The target was a polyketide cyclase/dehydrase/lipid transport protein from Micromonosporaceae, or possibly one domain of it.

Target sequence: MMIAVKRAGQGPVQLVVTTGVTLGAAPGAVWPLLTDSRMDRAPRCPVFAVGTPRPVACALPDGEGGVGAQRECRAVEGVVHQRITRWEPAEVLEFRMEETDLAFAGRVAGIDERFQLACPADGRTRLTRTTTVAVHGAFPTLTALAMSVGLKAVHRYVFASWRRQCRNMTGRPGPRVQAA

Starting minibinder sequence: FNLNVPGDLEIVLRITPLDDDGRVFRVTVVFDYTEDGRAHRKRFVFDVRRDPDGGVSIRLASASSSASREEVAFAYAIVAAQFAFFDDDDADDD

Modelled complex:
């Protein structure tokens, strides 16, 4: 995992968090999770009790992907509305935030996300998530450092859920739990 | 050390798991900034262990010889914040 905080000249402070996971499914089987999935259990990390949004699901509200399509990230606390900016099935998904009702909205000028898939071995995916946040307001470096704690937890929680779901794709189906 | 962060401060953390159970980590922190027209780069290496009961130990393994006490404390606080909460959201692995 890498976390970078830097100022780009006179612009807002940029926070970059990069996280990777190896999933037990081929890239073609992983790809749908990026736009059509639900978390399989409630988060346990205490950071989610003190203000970090709790992910629930992601969806394509119009039913179709592709560049210019809408994507939604749904949390217990609200929704992030996104626009797909790069669509390369089983290889790369990029999107940016357009609107949110989450509490961080006033501290953020933008959020850009990239998922990159690689196939290191048959039936496996190396998935890398990079989230780039433009942070503004008072004390933007300290705000970015604080946001990095929650963002790290979100990355790990979502990847843990997808890793379990990929294992269940290849094993005997168990009961699906309702998402929190 | 007051919280007067340089306007051009770049901070990079790299968190590397050293075990399969997610309890032992190496954390590298790098500060890059300009002060009085001179470029500075400070590097810190921490060893981090997460105990099963939720405790966390953080040890400074090395620091740039030019690093001040205030810079060490800031790097330590950044690392401590990343491990302030025990993350057990991966319960299905054991």
């Amino acid at each position: 995992m890498m976390i970078a905080v830097k100022r780009a000249g006179q612009g807002p402070v940029q926070l970059v968090v990069t996280t990777g996971v190896t999933l037990g499914a081929a890239p073609g089987a992983v790809w749908p999770l990026l736009t059509d999935s639900r978390m399989d259990r409630a988060p346990r990390c205490p950071v989610f009790a003190v203000g970090t949004p709790r992910p629930v699901a992601c969806a394509l509200p119009d039913g179709e992907g592709g560049v210019g399509a809408q994507r939604e990230c749904r949390a217990v606390e609200g929704v992030v509305h996104q626009r797909i900016t790069r669509w390369e099935p089983a290889e790369v998904l990029e999107f940016r935030m357009e609107e949110t009702d989450l509490a961080f909205a006033g501290r953020v000028a933008g959020i850009d996300e990239r998922f990159q898939l690689a196939c290191p071995a048959d039936g496996r995916t190396r998935l890398t998530r990079t989230t780039t946040v433009a942070v503004h307001g008072a004390f933007p470096t300290l705000t970015a450092l604080a946001m990095s704690v929650g963002l790290k937890a979100v990355h790990r929680y979502v990847f843990a859920s997808w890793r379990r779901q990929c294992r269940n794709m290849t094993g005997r189906p168990g009961p699906r739990v309702q998402a929190a | 050390f007051n919280l007067n962060v340089p306007g051009d401060l770049e901070i990079v953390l790299r968190i590397t798991p050293l075990d399969d159970d997610g309890r032992v980590f190496r954390v590298t922190v790098v500060f890059d900034y300009t002060e009085d027209g001179r470029a500075h780069r400070k590097r810190f290496v921490f060893d981090v262990r997460r105990d099963p009961d939720g405790g966390v130990s953080i040890r400074l393994a090395s620091a740039s010889s030019s690093a001040s006490r205030e810079e060490v404390a800031f790097a330590y606080a950044i690392v401590a914040a990343q491990f302030a909460f025990f993350d057990d959201d991966d319960a299905d692995d054991d």

All structures and binding outcomes here were computed predictions, not experimental measurements.

## Mutant 1: Asn2

Aspartate in place of the binder's Asn2 scored above the starting design, and this mutant became the reference. Neither residue at this loop position kept a steady hold on the target, so any benefit was probably indirect. Nearby, binder Leu9 gained backbone pairing with target Arg7 and binder Leu3 settled against target Leu142, although some other contacts lapsed.

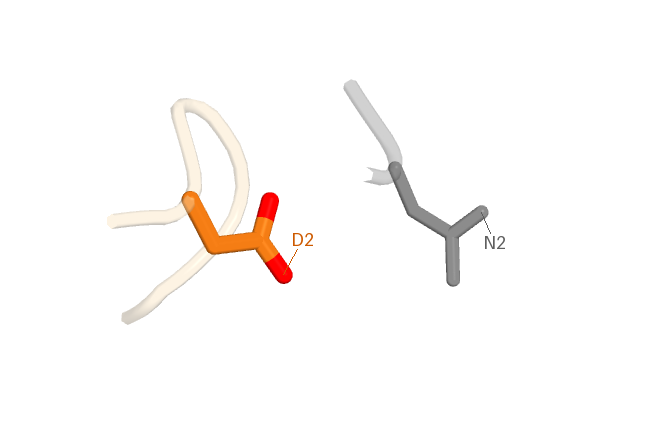
Aspartate (orange) in place of binder Asn2 (gray); target residues, blue in the close-ups, are too distant to appear here. In every panel, a dashed line is a polar contact in that particular model; the text goes by what most predictions agree on, which may be fewer bonds.

## Mutant 2: Asp89

Arginine in place of binder Asp89 was strongly disfavored by the calculation. The loop aspartate had hydrogen-bonded to the backbone of target Arg44 and Cys45. The mutant bound in a different pose, with a hydrogen bond from the new residue's backbone to target Arg163. A positive charge probably suited this arginine-rich surface poorly.

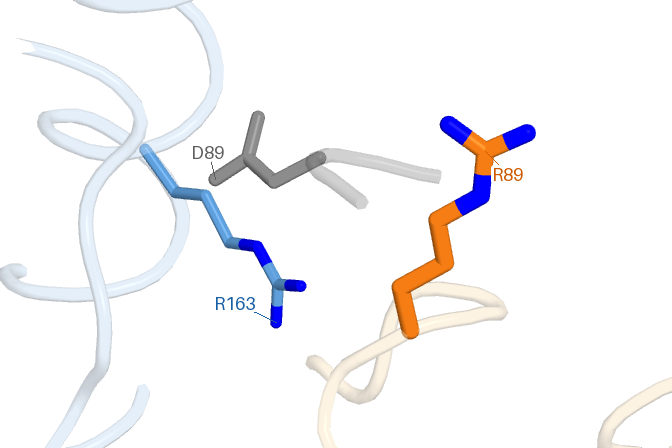
Arginine in place of binder Asp89, with target Arg163.

## Mutant 3: Asp8

With proline in place of Asp8, the binder scored far below the reference. A hydrogen bond to the backbone of target Gly9 gave way to a glancing contact with target Pro12. The pose shifted and binder Leu9 lost its pairing with target Arg7, suggesting that proline, in this version of the loop, disturbed the adjoining strand.

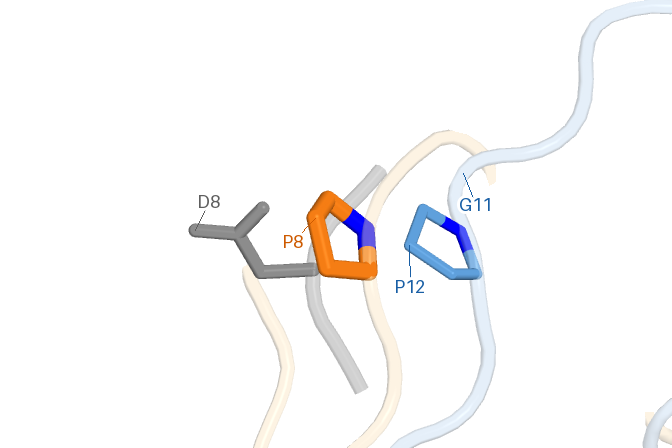
Proline in place of binder Asp8, with target Gly11 and Pro12.

## Mutant 4: Phe86, Asp89 and Asp92

Glutamine in place of binder Phe86, tryptophan in place of Asp89 and glutamate in place of Asp92 were together expected to reduce affinity sharply. The binder took another pose, with Glu92 salt-bridged to target Arg124. The tryptophan found no steady partner to replace the aspartate's hydrogen bonds, which may have been part of the cost.

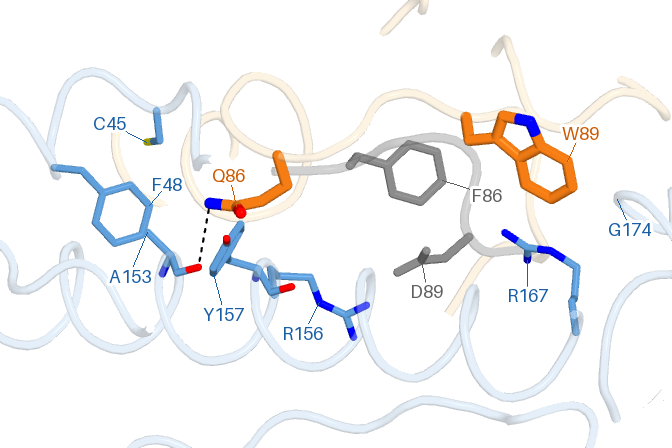
Tryptophan in place of binder Asp89 and glutamine in place of Phe86, with target residues including Cys45, Arg156 and Tyr157.

## Mutant 5: Leu9, Val12 and Asp90

A binder with glutamate in place of Leu9, alanine in place of Val12 and glutamate in place of Asp90 was far inferior by the score. Position 9 kept its backbone pairing, but the smaller Ala12 only grazed target Ala4, and position 90 lost its salt bridge to target Arg156. The effects could not be separated.

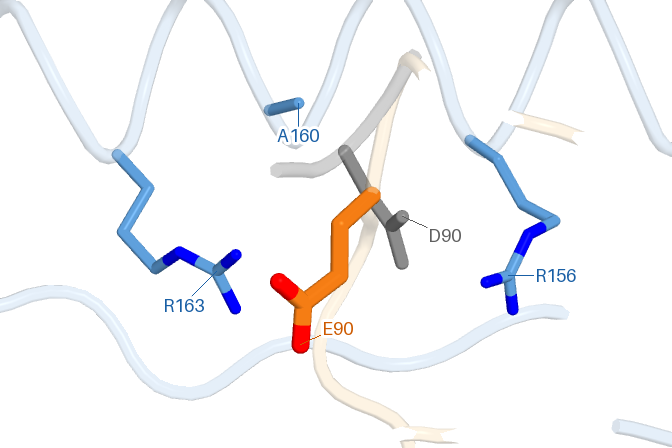
Glutamate in place of binder Asp90, with target Arg156, Ala160 and Arg163.

## Mutant 6: Leu9, Gln82 and Asp93

Glutamate in place of binder Leu9, tyrosine in place of Gln82 and tyrosine in place of Asp93 were expected to hurt greatly. No reliable pose emerged. Gln82, on the binder's helix, had nestled against target Ile3 and Val149 and hydrogen-bonded to target Ser148. A rigid ring may have fitted badly there, though it was not tested alone.

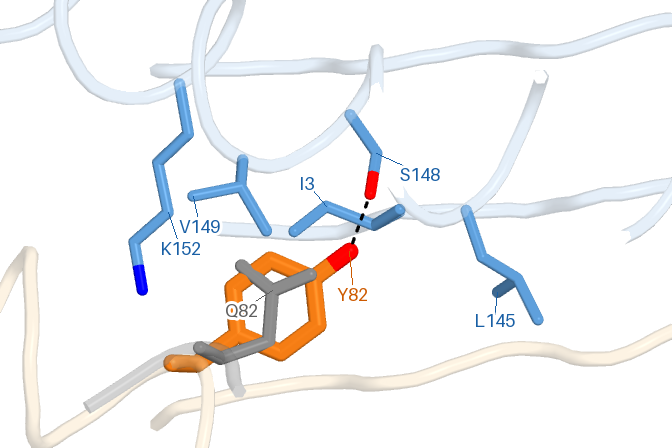
Tyrosine in place of binder Gln82, with target Ile3, Leu145, Ser148, Val149 and Lys152.

## Mutant 7: Pro6

Aspartate in place of binder Pro6 scored far below the reference. The proline had only brushed target Gln10, and the aspartate had no lasting partner. Yet the pose shifted and packing was lost at binder Leu3, Ile15 and Ile78, so proline's rigidity may have helped by shaping the loop.

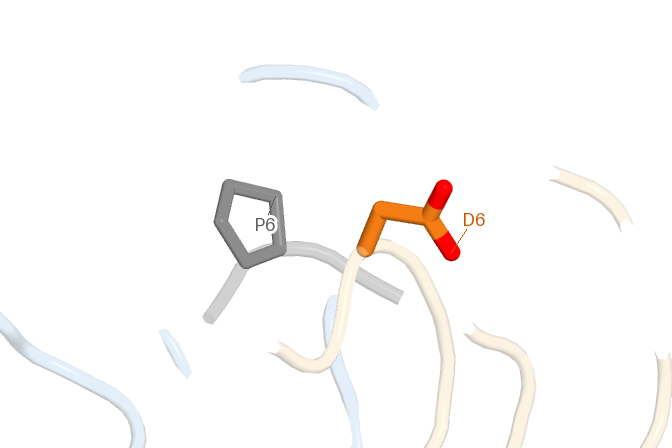
Aspartate in place of binder Pro6, with no target residue near enough to draw.

## Mutant 8: Phe86

The calculation strongly disfavored glutamine in place of binder Phe86 on its own. Both side chains rested against target Arg156, so the local contact did not explain the result. The binder shifted, however, parting its Ile15 from target Lys152 and its Gln82 from target Val149.

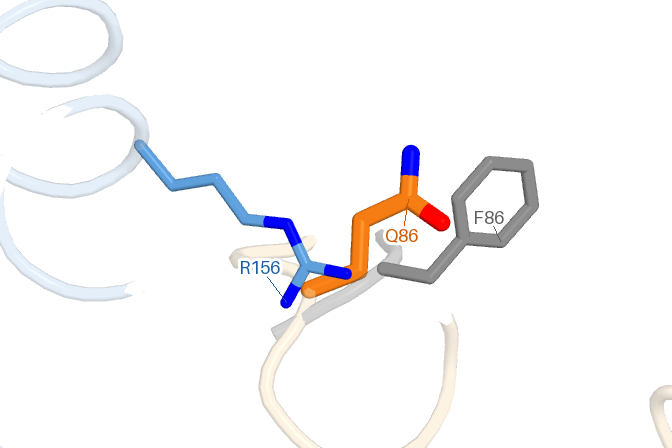
Glutamine in place of binder Phe86, with target Arg156.

## Mutant 9: Ala81

Valine in place of binder Ala81 was expected to reduce affinity greatly. Alanine had just reached target Val149, whereas valine pressed against target Lys152 and Ala153 in a different pose. Valine branches close to the backbone, which may have been awkward at this helical position.

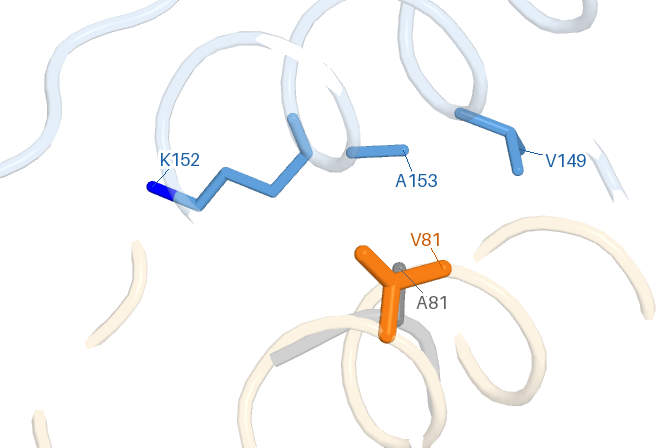
Valine in place of binder Ala81, with target Val149, Lys152 and Ala153.

## Mutant 10: Leu13

Proline in place of binder Leu13 was far inferior by the score. Leucine had paired backbone to backbone with target Ile3, and the mutant could not be placed with confidence. Proline lacks an amide hydrogen and distorts strands, so it probably broke the pairing between the chains.

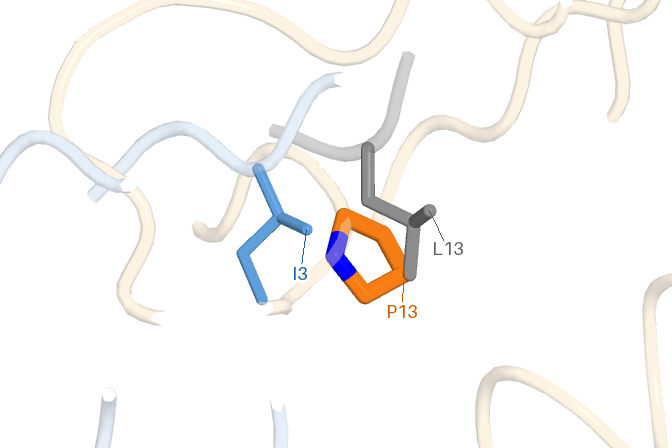
Proline in place of binder Leu13, overlaid on the earlier pose beside target Ile3.

## Mutant 11: Ala81, Phe86 and Asp87

Valine in place of binder Ala81, methionine in place of Phe86 and glycine in place of Asp87 together scored far below the reference. The pose was too uncertain to show what became of the contacts of Phe86 with target Arg156 and of Asp87 with target Cys45. The valine, already disfavored alone, may have been enough to cause the drop.

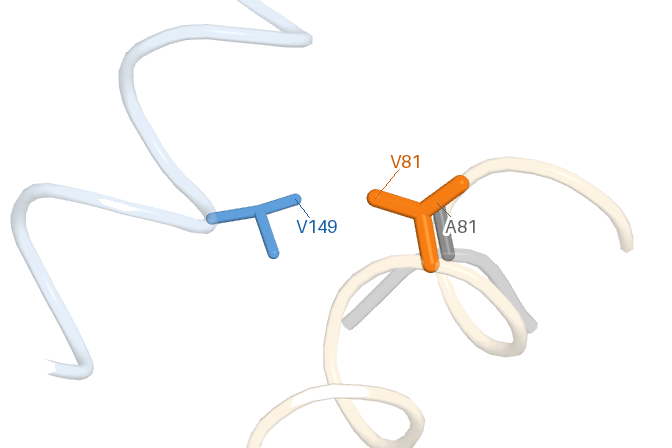
Valine in place of binder Ala81, overlaid on the earlier pose beside target Val149.

## Mutant 12: Val5, Asp8 and Phe86

Glycine in place of binder Val5, proline in place of Asp8 and glutamate in place of Phe86 were expected to enhance affinity. This mutant became the reference, carrying all three forward along with Asp2.

Val5 had only skimmed target Gln10, but the backbones of binder Gly5, Asp2 and Leu3 now all hydrogen-bonded to target Arg7, and binder Asn4 lay against target Phe139. Pro8 gave up the bond to target Gly9 and Glu86 the packing against target Arg156, each making only faint contact. Since Pro8 alone had been strongly disfavored, context evidently mattered. Flexible glycine may have let the loop accommodate it, and glutamate may have suited the basic target surface, but neither was tested separately.

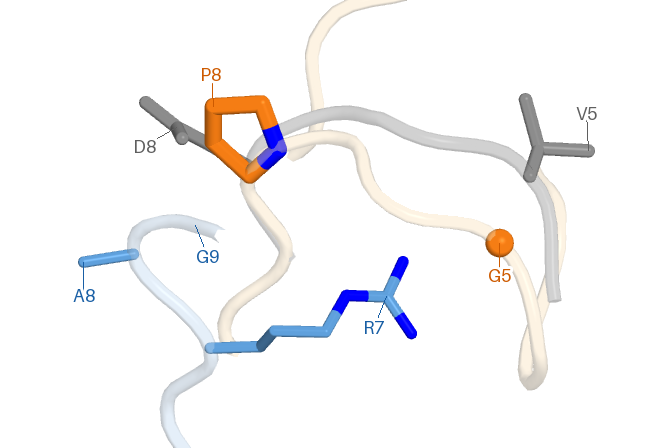
Proline in place of binder Asp8 and glycine in place of Val5, with target Arg7, Ala8 and Gly9.

## Mutant 13: Glu10, Phe74 and Asp90

With glutamine in place of Glu10, isoleucine in place of Phe74 and isoleucine in place of Asp90, the binder scored far below the new reference. In a shifted pose, Ile74 met target Leu142 and Leu145. However, position 10 left target Lys6, and position 90 lost salt bridges to target Arg163, Arg164 and Arg167. Removing these acidic groups plausibly outweighed the added packing.

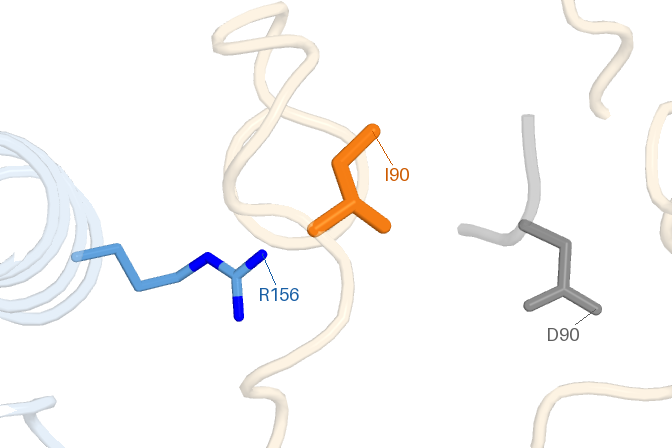
Isoleucine in place of binder Asp90, with target Arg156.

## Mutant 14: Gln82

Methionine in place of binder Gln82 scored about level with the reference and was not kept. It lost the hydrogen bond to target Ser148 but still lay against target Ile3, Ser148 and Val149. A flexible side chain of similar size seemed to matter more than that bond.

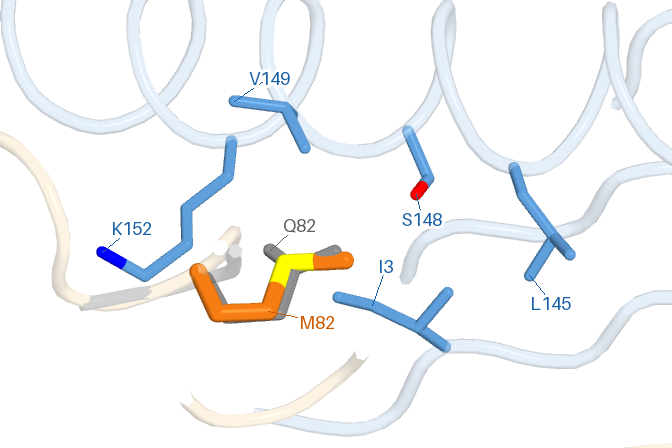
Methionine in place of binder Gln82, with target Ile3, Leu145, Ser148, Val149 and Lys152.

## Mutant 15: Ile15, Ala81 and Asp90

Phenylalanine in place of binder Ile15, leucine in place of Ala81 and tryptophan in place of Asp90 left predicted affinity about unchanged, and the reference stood. As the pose shifted, Phe15 stayed paired with target Met1 and reached target Ile3 and Lys152, while Leu81 leaned on target Val149. Trp90 exchanged the salt bridges for packing against target Val21, Arg156 and Phe159. The added nonpolar contact may have offset the lost charge pairs.

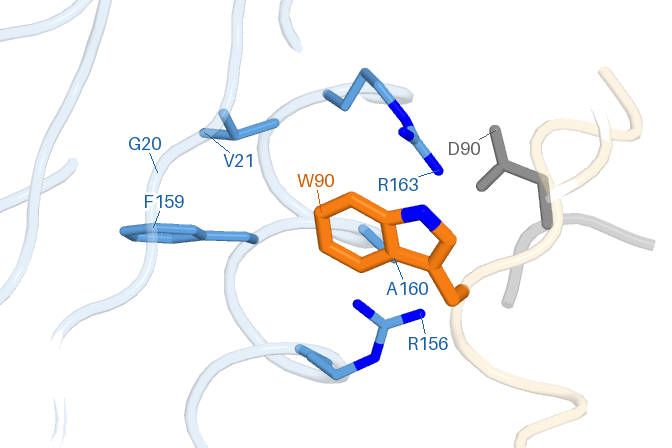
Tryptophan in place of binder Asp90, with target residues including Val21, Arg156, Phe159 and Arg163.

## Mutant 16: Ala91

Methionine in place of binder Ala91 was expected to hurt. The pose changed, but neither residue engaged the target consistently, leaving the result unexplained by contacts.

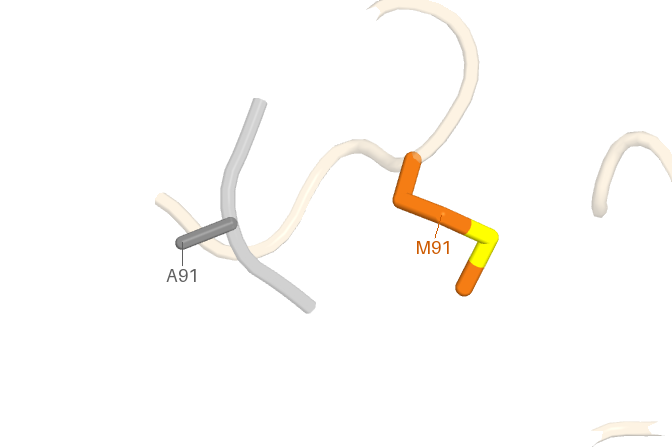
Methionine in place of binder Ala91, with no target residue close enough to show.

## Mutant 17: Glu10, Val12 and Ile15

Tyrosine in place of binder Glu10, tryptophan in place of Val12 and tyrosine in place of Ile15 were heavily disfavored by the calculation. The binder's strand left the target's first residues and paired instead with target Gln14, Thr18 and Gly20, while binder Asp2 and Leu3 lost their bonds to target Arg7. Together, the bulky rings apparently steered the strand to another stretch of the target.

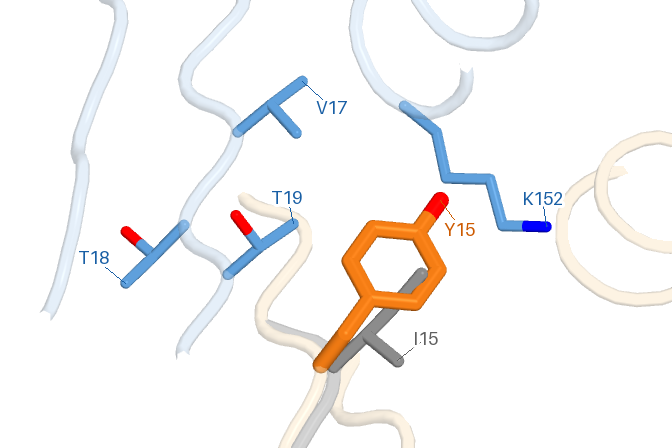
Tyrosine in place of binder Ile15, with target Val17, Thr18, Thr19 and Lys152.

## Mutant 18: Leu3, Leu9 and Glu86

A binder with asparagine in place of Leu3, tryptophan in place of Leu9 and methionine in place of Glu86 was inferior to the reference by the score. Trp9 kept its backbone pairing and added packing against target Val5, Lys6, Val13 and Thr141. But neither Asn3 nor Met86 held the target, and binder positions 2, 3 and 7 lost their bonds to target Arg7. Loosening that loop may have cost more than the ring supplied.

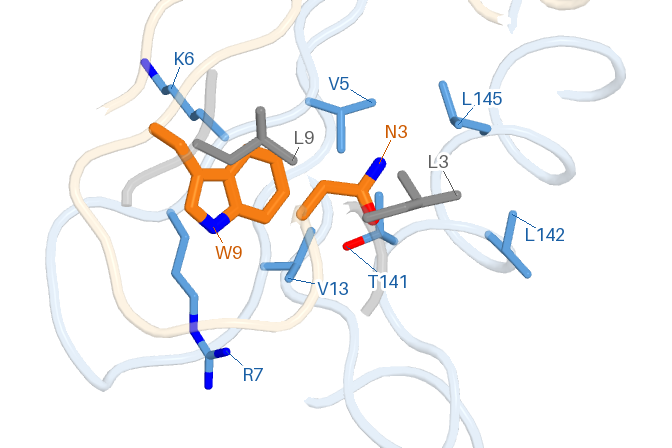
Tryptophan in place of binder Leu9 and asparagine in place of Leu3, with target residues including Val5, Lys6, Arg7, Val13 and Thr141.

## The final design and the target's preferences

Mutant 12 was the best overall, scoring far above the start with a confidently predicted interface. It carried aspartate in place of Asn2, glycine in place of Val5, proline in place of Asp8 and glutamate in place of Phe86.

Final sequence: FDLNGPGPLEIVLRITPLDDDGRVFRVTVVFDYTEDGRAHRKRFVFDVRRDPDGGVSIRLASASSSASREEVAFAYAIVAAQFAFEDDDDADDD

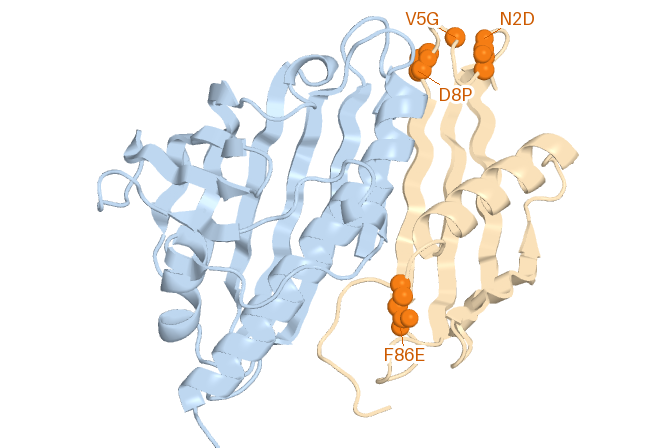
The final complex, with the target pale blue, the binder pale orange and side chains that differ from the start as orange spheres.

The predictions favored a binder strand whose Leu9, Ile11, Leu13 and Ile15 paired through the backbone with target Arg7, Val5, Ile3 and Met1, respectively, with binder Glu10 beside target Lys6. The preceding binder loop did best with Asp2, Leu3, Gly5, Pro6 and Pro8 together, offering its backbone to target Arg7.

On the binder's helix, they favored a flexible, unbranched side chain at position 82, glutamine or methionine, against target Ile3 and Val149. Just beyond it, binder Phe85, which was never varied, gave nonpolar contact with target Cys45, Pro46 and Val47. The preferred binder tail was acidic: Asp87 bridged to target Lys152, Asp88 bonded to the backbone of target Arg44 and Cys45, Asp89 bridged to target Arg163, and Asp90 to target Arg163, Arg164 and Arg167.

The predictions argued against proline within the binder's strand, aspartate at position 6, valine at 81, glutamine at 86, arginine at 89, methionine at 91, and aromatic residues at 10, 12 and 15 together. Mutants that traded tail aspartates for nonpolar side chains at best broke even.